Tuning a nanobody against ribonuclease VapC

The target was ribonuclease VapC from Zoogloeaceae, possibly just one domain of it: MPSVDTNVLVRYLVRDDSEQYRQAVACIQGALAAGECIHLTRTVILELEWVLRSRYRFDKTTVLTTLRALLEARNVSFEAEGAVEYACYLYDHGAADFADALHLACCSAEQALPFLTFDEKAARLAGARRVAATS

The starting nanobody, numbered sequentially along its chain like the target, was: EVQLVESGGGLVQPGGSLRLSCAASGSTSNALFTAWYRQAPGKGRELVAGILGPNLIIYADSVKGRFTISRDNAKNTLYLQMNSLRPEDTAVYYCAFLLVDDESSRGYFYWGQGTLVTVSS

Computed backbone of the complex, before any changes:
């Protein structure tokens, strides 16, 4: 079961480099033809969202559509599928960015709460707490 | 501009089959996601089947094993083969393409007008 780097996945999805797109397609199609899943780690998912939003200017709806399609694809497996699903839910329904939603979701799955943050939007997530300045 | 035209809907008895087609006019080489959605009376629009990128395929649990999504890039057409149809499959079926604009890098959903599928005895 091969795993893919964020850049391989980006070339497969975005197609902004025709040679690397063909190489990524061949790699992924080869795994699918062999009856294998491609594996995505939570760190690749974290990086993928950032790249799509920051480098490619995808809006929130496009990012969520992409992530949810990956979660439901029959030949894709995830290191932390439940945490990624929950992060998508939190991102869709709140003001926190995806990275903080994913951090919180992973911490919750590890029973490592509260998630401490300086970010006011992230602190509003259930299980998060804002770090306040000390006097 | 991209226009999507669905065809193939109709009235069919339970257990029957239909094949939906979605012909796209215009360039769709930048499609990130191509899919069939449906909306039953009194319900929200739900994903039925989709293709992410070139070939990562998605099915809703309710249609797995009965429906098959496919795409013919030469004809610029998305298909949905629906077998073993049930009354609960009755809905308006919509074709959707999520295209990423080369200049702005924004994703835009394009929708067809829908095709009605009615499954009843």
């Amino acid at each position: 079961m091969p795993s893919v780097d964020t850049n391989v996945l980006v070339r497969y999805l975005v197609r902004d480099d025709s040679e690397q797109y063909r190489q990524a397609v061949a790699c992924i199609q080869g795994a699918l033809a062999a009856g294998e899943c491609i594996h995505l780690t939570r760190t690749v998912i974290l990086e993928l969202e950032w790249v799509l939003r920051s480098r490619y200017r995808f809006d929130k709806t496009t990012v969520l559509t992409t992530l949810r399609a990956l979660l439901e694809a029959r030949n894709v497996s995830f290191e932390a599928e439940g945490a990624v699903e929950y992060a998508c839910y939190l991102y869709d329904h709140g003001a926190a960015d995806f990275a903080d939603a994913l951090h919180l979701a992973c911490c919750s799955a590890e029973q490592a709460l509260p998630f401490l943050t300086f970010d006011e939007k992230a602190a509003r997530l259930a299980g998060a707490r804002r770090v306040a300045a000390t006097s | 501009e991209v226009q999507l035209v669905e065809s193939g809907g109709g009235l069919v008895q339970p257990g029957g089959s239909l094949r939906l087609s979605c012909a796209a006019s215009g360039s769709t080489s930048n499609a990130l996601f191509t899919a069939w959605y449906r909306q039953a009376p009194g319900k929200g629009r739900e994903l039925v089947a989709g293709i992410l990128g070139p070939n990562l395929i998605i099915y809703a649990d309710s249609v797995k094993g009965r429906f098959t999504i496919s795409r013919d890039n030469a004809k610029n057409t998305l298909y949905l083969q629906m077998n073993s149809l049930r009354p609960e499959d009755t809905a308006v079926y919509y074709c959707a393409f999520l295209l990423v604009d080369d200049e702005s890098s924004r994703g835009y959903f394009y929708w067809g007008q829908g095709t009605l599928v009615t499954v009843s005895s």

All structures and shifts in binding described here are a computer model's predictions, not laboratory observations.

The first round made two changes in the nanobody's CDR3 loop, L98E and S105G. Leu98 had rested on the target's Thr65, and Ser105 on its Arg57. The predicted effect was strongly negative, and no reliable binding pose emerged. Putting a charge in place of a packed leucine may have been costly, as may the extra flexibility of glycine. The starting design remained the incumbent, the best so far and the base for further changes.

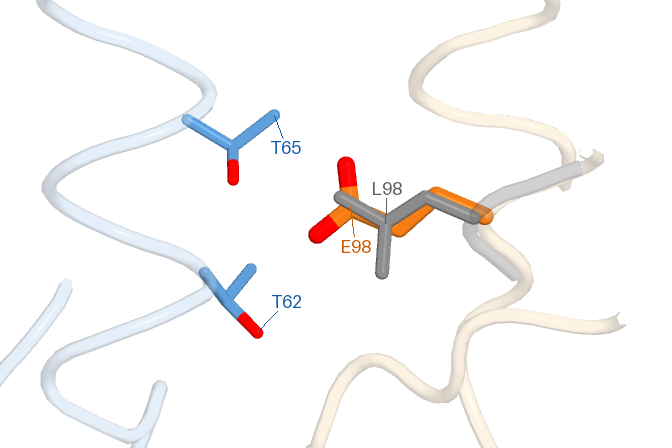
L98E laid onto the incumbent's pose near target Thr62 and Thr65, with the old side chain gray, the new one orange and target residues blue. Throughout, dashed lines are the polar contacts of just the one model drawn; the text follows the consensus of the predictions, so the two can differ.

Round two paired L52V in CDR2 with G107S in CDR3. Leu52 had nestled among the target's Leu13, Thr66, Ala69 and Leu70, while Gly107 only grazed its Asp59 and Thr62. The pair was computed to be very unfavorable. Ser107 hydrogen-bonded to Thr62 and the backbone of Val52 to target Tyr12, but of the leucine's packing partners, valine kept only Ala69. It was probably too short to fill this largely hydrophobic site.

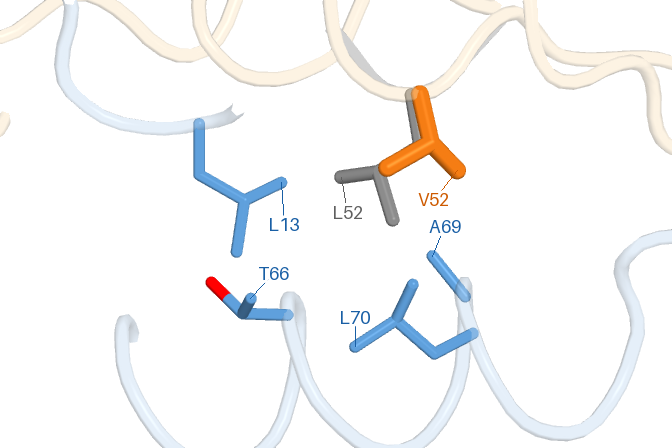
L52V among target Leu13, Thr66, Ala69 and Leu70.

Next came P54R and S105D. Pro54, in CDR2, had lain against the target's Tyr12 and Tyr21, and Ser105 against its Arg57. The predicted effect was negative. Arg54 made a backbone hydrogen bond to Tyr12 but packed on neither ring, and Asp105 settled on target Tyr56. Losing a compact, rigid proline beside two aromatic rings is one plausible cause, though the aspartate may have contributed.

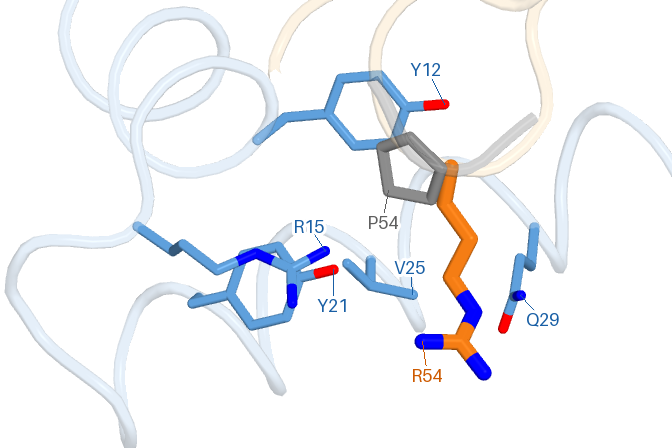
P54R with target Tyr12, Arg15, Tyr21, Val25 and Gln29.

Round four tried I57E and S105R. Ile57, in CDR2, had been hydrogen-bonded to the target's Arg74, backbone to backbone, and Ser105 had touched its Arg57. This was computed to be roughly neutral, so the incumbent stayed. Glu57 kept the bond, which needs no particular side chain, and Arg105 lay on target Tyr56.

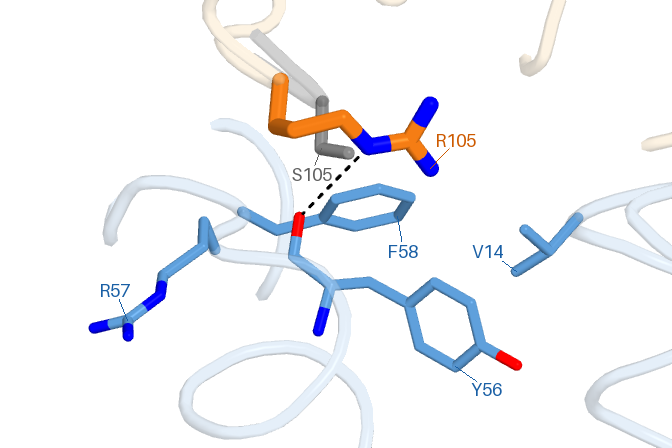
S105R beside target Val14, Tyr56, Arg57 and Phe58.

Round five brought V100L and G107P, both in CDR3. Val100 had packed against the target's Phe58, while Gly107 had just brushed its Asp59 and Thr62. The predicted effect was positive, and this variant became the incumbent. Leu100 reached target Val14 as well as Phe58, and Pro107 sat on Phe58 and Thr62. Fuller nonpolar cover around Phe58, and perhaps a stiffer loop, seemed to outweigh the loss of a salt bridge from the nanobody's Arg106 to target Asp59. Neither change can be credited alone.

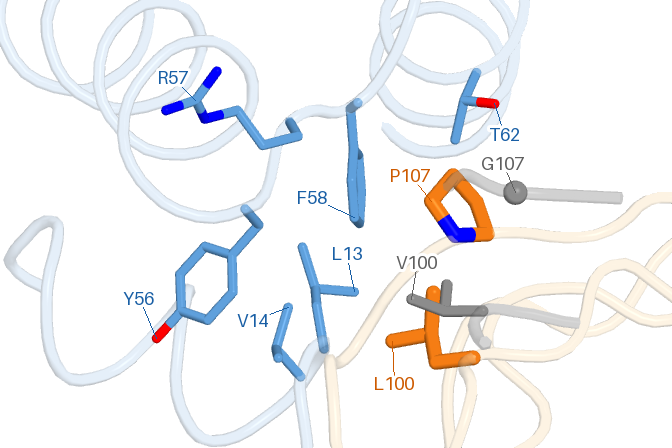
G107P and V100L with target Leu13, Val14, Tyr56, Arg57, Phe58 and Thr62.

In round six, the changes were L52S and I58Y, both in CDR2. In the new incumbent, Leu52 touched the target's Leu13, Ala69 and Leu70, and Ile58 its Ala69, Glu72 and Ala73. The result was computed to be highly unfavorable, with no dependable pose. A small, polar serine probably left the leucine's site unfilled, and tyrosine may have been too bulky against the target helix.

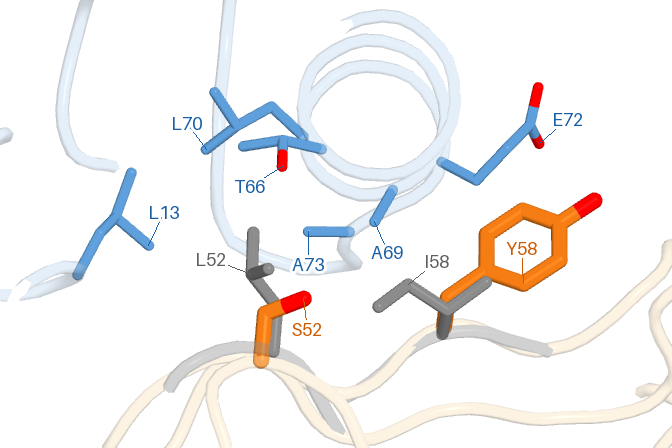
L52S and I58Y laid onto the incumbent's pose, with target Leu13, Ala69, Leu70, Glu72 and Ala73.

Round seven put L52H and I58N at the same two positions, which flanked the target's Ala69. The predicted effect was sharply negative, and again the model could not place the nanobody with confidence. Both changes brought polar groups to a mostly nonpolar surface, where they would presumably give up water without finding good partners.

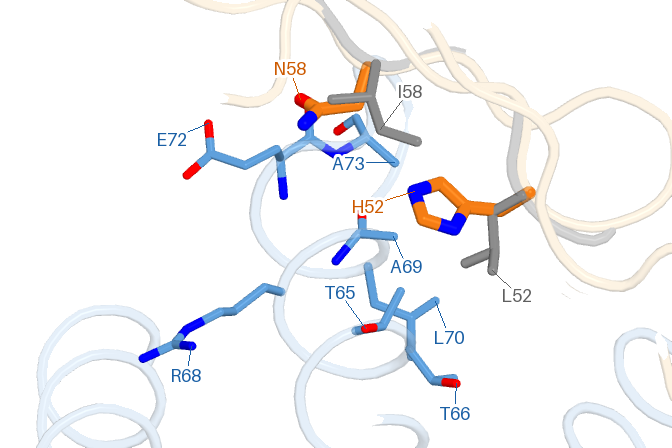
L52H and I58N laid onto the incumbent's pose, near target Thr66, Ala69, Leu70, Glu72 and Ala73.

N55V in CDR2 and F109W in CDR3 followed. Asn55 had hydrogen-bonded to the target's Tyr12 through both backbone and side chain, and Phe109 had leaned on its Thr65. The predicted effect was negligible, and neither change was carried forward. Val55 kept the backbone bond and packed on Tyr12 and target Gln29, perhaps making up for the lost side-chain bond. Trp109 stayed on Thr65, although the nanobody's Leu98 lost touch with it.

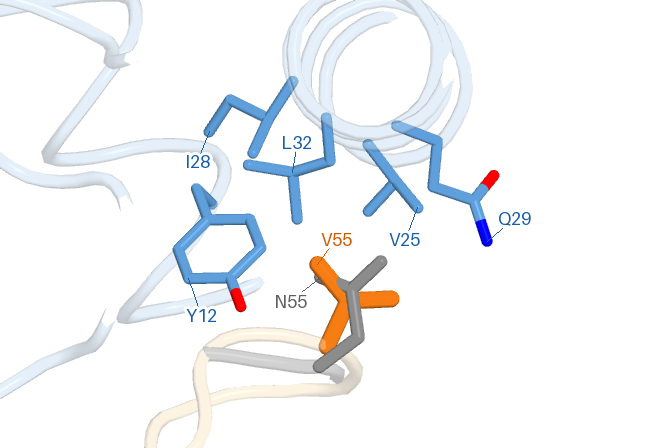
N55V with target Tyr12, Val25, Ile28, Gln29 and Leu32.

Round nine combined L52N with F109Y. Leu52 had been seated on the target's Leu13, Ala69 and Leu70, and Phe109 on its Thr65. The combination was computed to be very unfavorable and gave no trustworthy pose. Asparagine is close to leucine in size but polar, which suggested that the site needed hydrophobicity as well as bulk, although the tyrosine may have added to the damage.

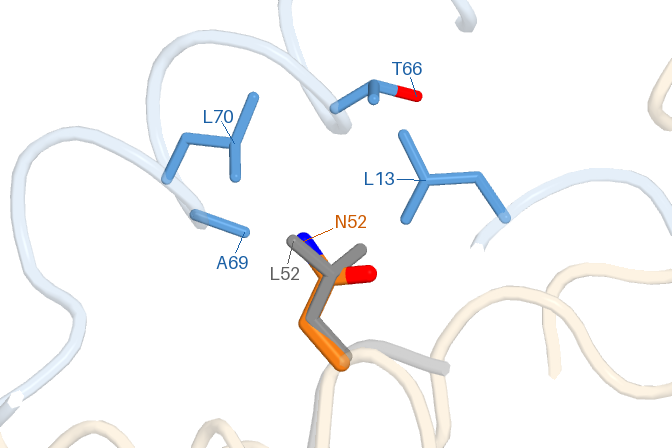
L52N laid onto the incumbent's pose, among target Leu13, Thr66, Ala69 and Leu70.

Round ten joined P107T to F109Y. Pro107 had packed on the target's Phe58 and Thr62, and Phe109 on its Thr65. Here the predicted effect was negative. Thr107 kept the proline's partners and added a hydrogen bond to Thr62, but Tyr109 scarcely reached Thr65, and the nanobody's Leu98 slipped off Thr62. The new bond apparently did not pay for looser packing or a more flexible loop.

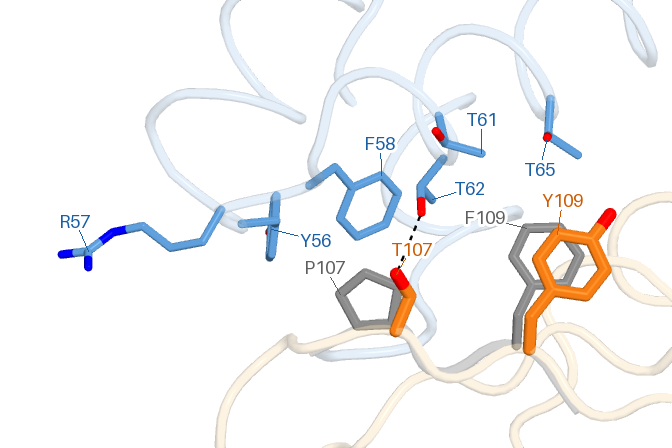
P107T and F109Y with target Phe58, Thr61, Thr62 and Thr65.

Round eleven tested N55F with F109W, replacing the asparagine bonded to the target's Tyr12 and the phenylalanine on its Thr65. The computed effect was about neutral, leaving the incumbent in place. Phe55 kept the backbone bond and spread over target Tyr12, Val25, Ile28, Gln29 and Leu32. Yet it fared much as valine had alongside the same tryptophan. Lost packing on target Arg74 and Thr65 may have offset the added coverage.

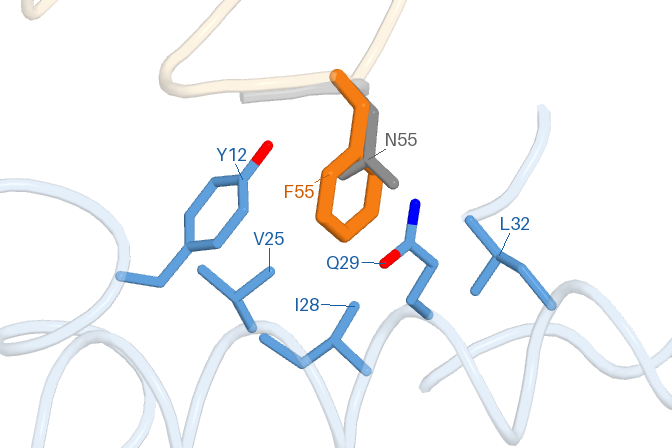
N55F with target Tyr12, Val25, Ile28, Gln29 and Leu32.

The twelfth round made L32I in CDR1 and L56W in CDR2. The nanobody's Leu32 had touched the target's Leu13 and Phe58. Leu56 had packed on the target's Tyr12, Leu32 and Val76, with a backbone bond to Tyr12. The predicted effect was large and negative. Trp56 reached further, to target Ile28, Ile38, Leu70 and Ala73, but Ile32 lost Leu13 and Leu100 lost target Val14. The big ring may have crowded its site, or isoleucine's branching may have fitted poorly.

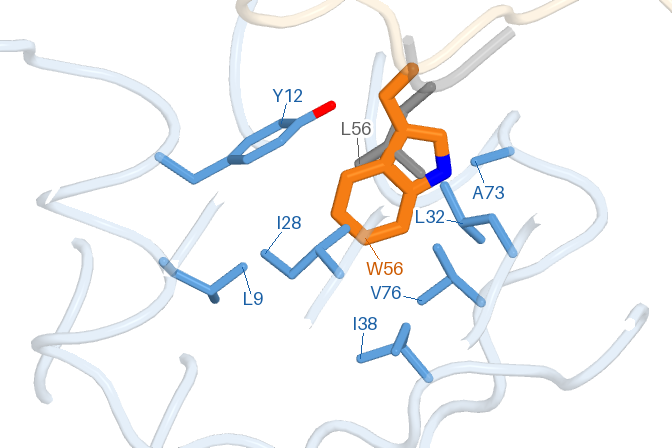
L56W among target Tyr12, Ile28, Leu32, Ile38, Ala73 and Val76.

Then came L56M and L100F. Leu56 had sat among the target's Tyr12, Leu32 and Val76, and Leu100 on its Val14 and Phe58. These changes were computed to be strongly unfavorable. Met56 traded target Leu32 for Ala73, and Phe100 added target Tyr56. Meanwhile the nanobody's Ile57 and Tyr59 let go of target Arg74, and its Arg71 came close to the like-charged target Arg15. The new side chains may have nudged the whole nanobody into a poorer position.

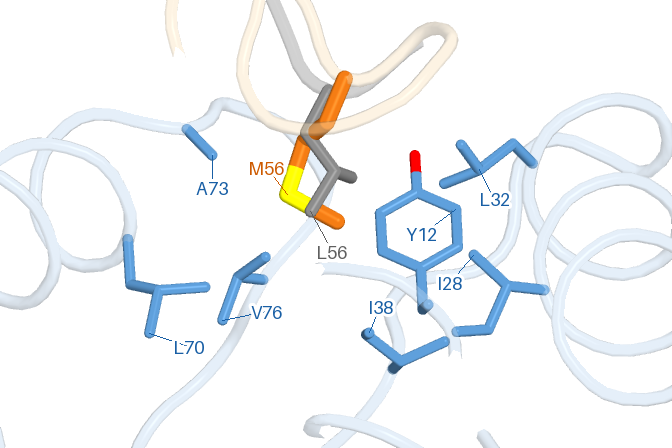
L56M among target Tyr12, Leu32, Leu70, Ala73 and Val76.

Round fourteen changed CDR1 with S29N and F33W. Ser29 had made a backbone hydrogen bond to the target's Arg15, and Phe33 had covered its Thr65 and Ala69. The predicted effect was essentially nil, and the incumbent stood. Trp33 covered the same residues, while Asn29 made no lasting contact. The hold on target Arg74 vanished here too, so that loss alone probably did not explain the previous round.

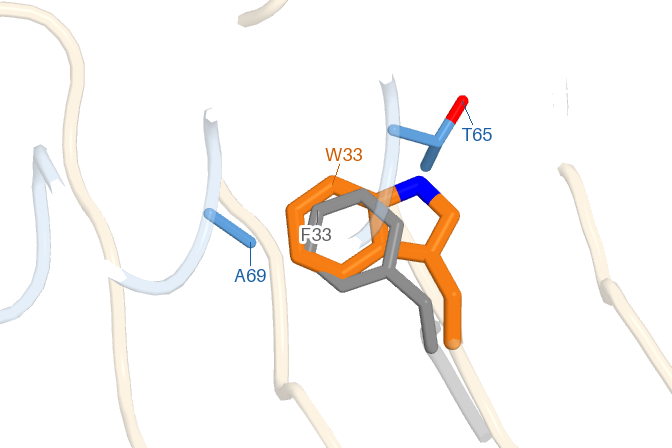
F33W against target Thr65 and Ala69.

Round fifteen paired N30L in CDR1 with F109P. Asn30 had only skimmed the target's Arg15, whereas Phe109 had packed on its Thr65. The pair was computed to be unfavorable. Leu30 packed against Arg15, but the nanobody's Ser29 lost its bond to that residue, and Pro109 had no stable contact with the target. Removing the ring from Thr65 was a likely cost, and proline may also have distorted CDR3.

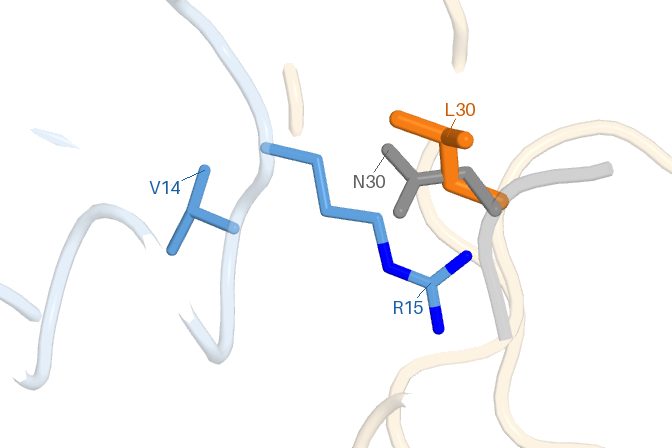
N30L beside target Val14 and Arg15.

In round sixteen the changes were F33R and S105D. Phe33 had lain across the target's Thr65 and Ala69, and Ser105, in this incumbent, against its Tyr56. The predicted effect was severely negative, with no convincing pose. Since tryptophan had been tolerated at position 33, the site probably preferred an aromatic face to a charged chain. Asp105, however, had now appeared in two unfavorable variants and may have shared the blame.

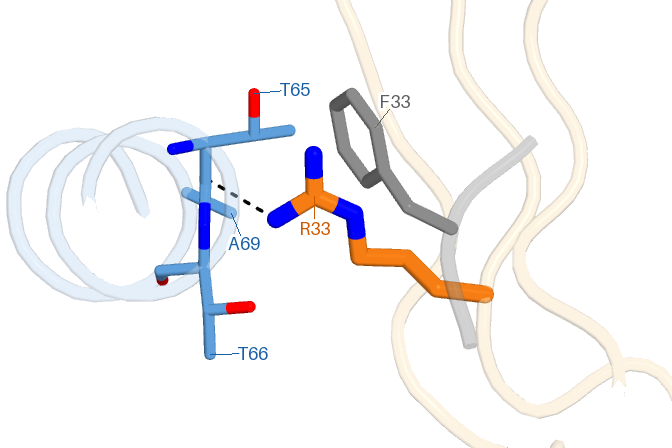
F33R laid onto the incumbent's pose, near target Thr65, Thr66 and Ala69.

Round seventeen combined N55V with S105F. Asn55 had been hydrogen-bonded to the target's Tyr12, and Ser105 had touched its Tyr56. This was computed to be favorable, and the variant became the incumbent. Val55 again kept the backbone bond and packed on Tyr12 and target Gln29, while Phe105 reached across target Val14, Asp16 and Tyr56. Because N55V had been neutral alongside F109W, the new ring is the likelier source of the gain, though neither change was tested alone.

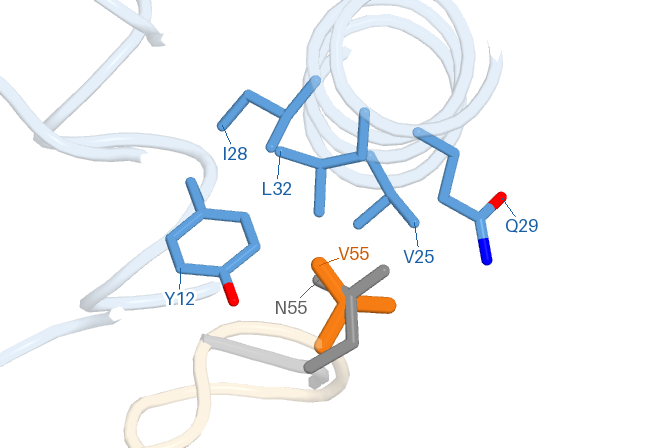
N55V with target Tyr12, Val25, Ile28, Gln29 and Leu32.

That variant was the best overall. It carried N55V, V100L, S105F and G107P, had a confidently modelled interface, and was predicted to bind better than the start.

Its sequence was: EVQLVESGGGLVQPGGSLRLSCAASGSTSNALFTAWYRQAPGKGRELVAGILGPVLIIYADSVKGRFTISRDNAKNTLYLQMNSLRPEDTAVYYCAFLLLDDESFRPYFYWGQGTLVTVSS

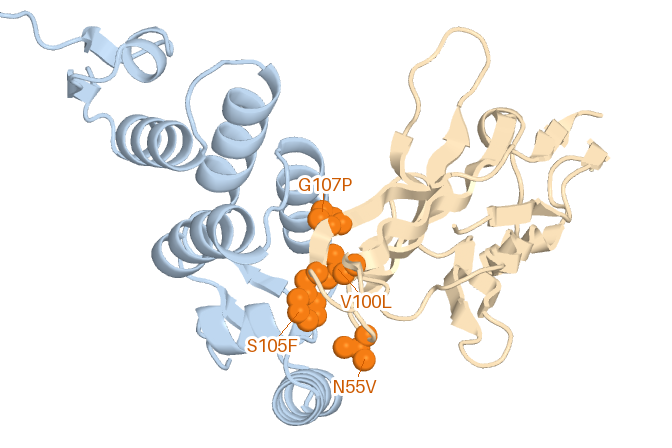
The whole final complex, with the target pale blue, the nanobody pale orange and side chains that differ from the start as orange spheres.

For this target, the predictions favor close-fitting nonpolar side chains around a CDR2 backbone that hydrogen-bonds to the target's Tyr12 and Arg74. On the nanobody, they favor Leu52 against the target's Leu13, Ala69 and Leu70: every variant that shortened it or made it polar was computed to be far worse, though each carried a second change. They also favor keeping Pro54 and Leu56 by target Tyr12, Ile58 by target Ala69, and Leu32 by target Leu13 and Phe58. Positions 55 and 57, which bond through their backbones, looked more permissive.

In CDR3, the predictions favor Leu100, Phe105 and Pro107 spread over the target's Val14, Tyr56, Phe58 and Thr62. Around its Thr65 they favor the nanobody's Leu98, with phenylalanine or tryptophan at positions 33 and 109. They argue against charged or polar replacements for these packed residues, aspartate at 105, and tyrosine or proline at 109. They also caution against enlarging Leu56 or Leu100, since an extra contact or hydrogen bond often brought no predicted gain when packing was lost elsewhere.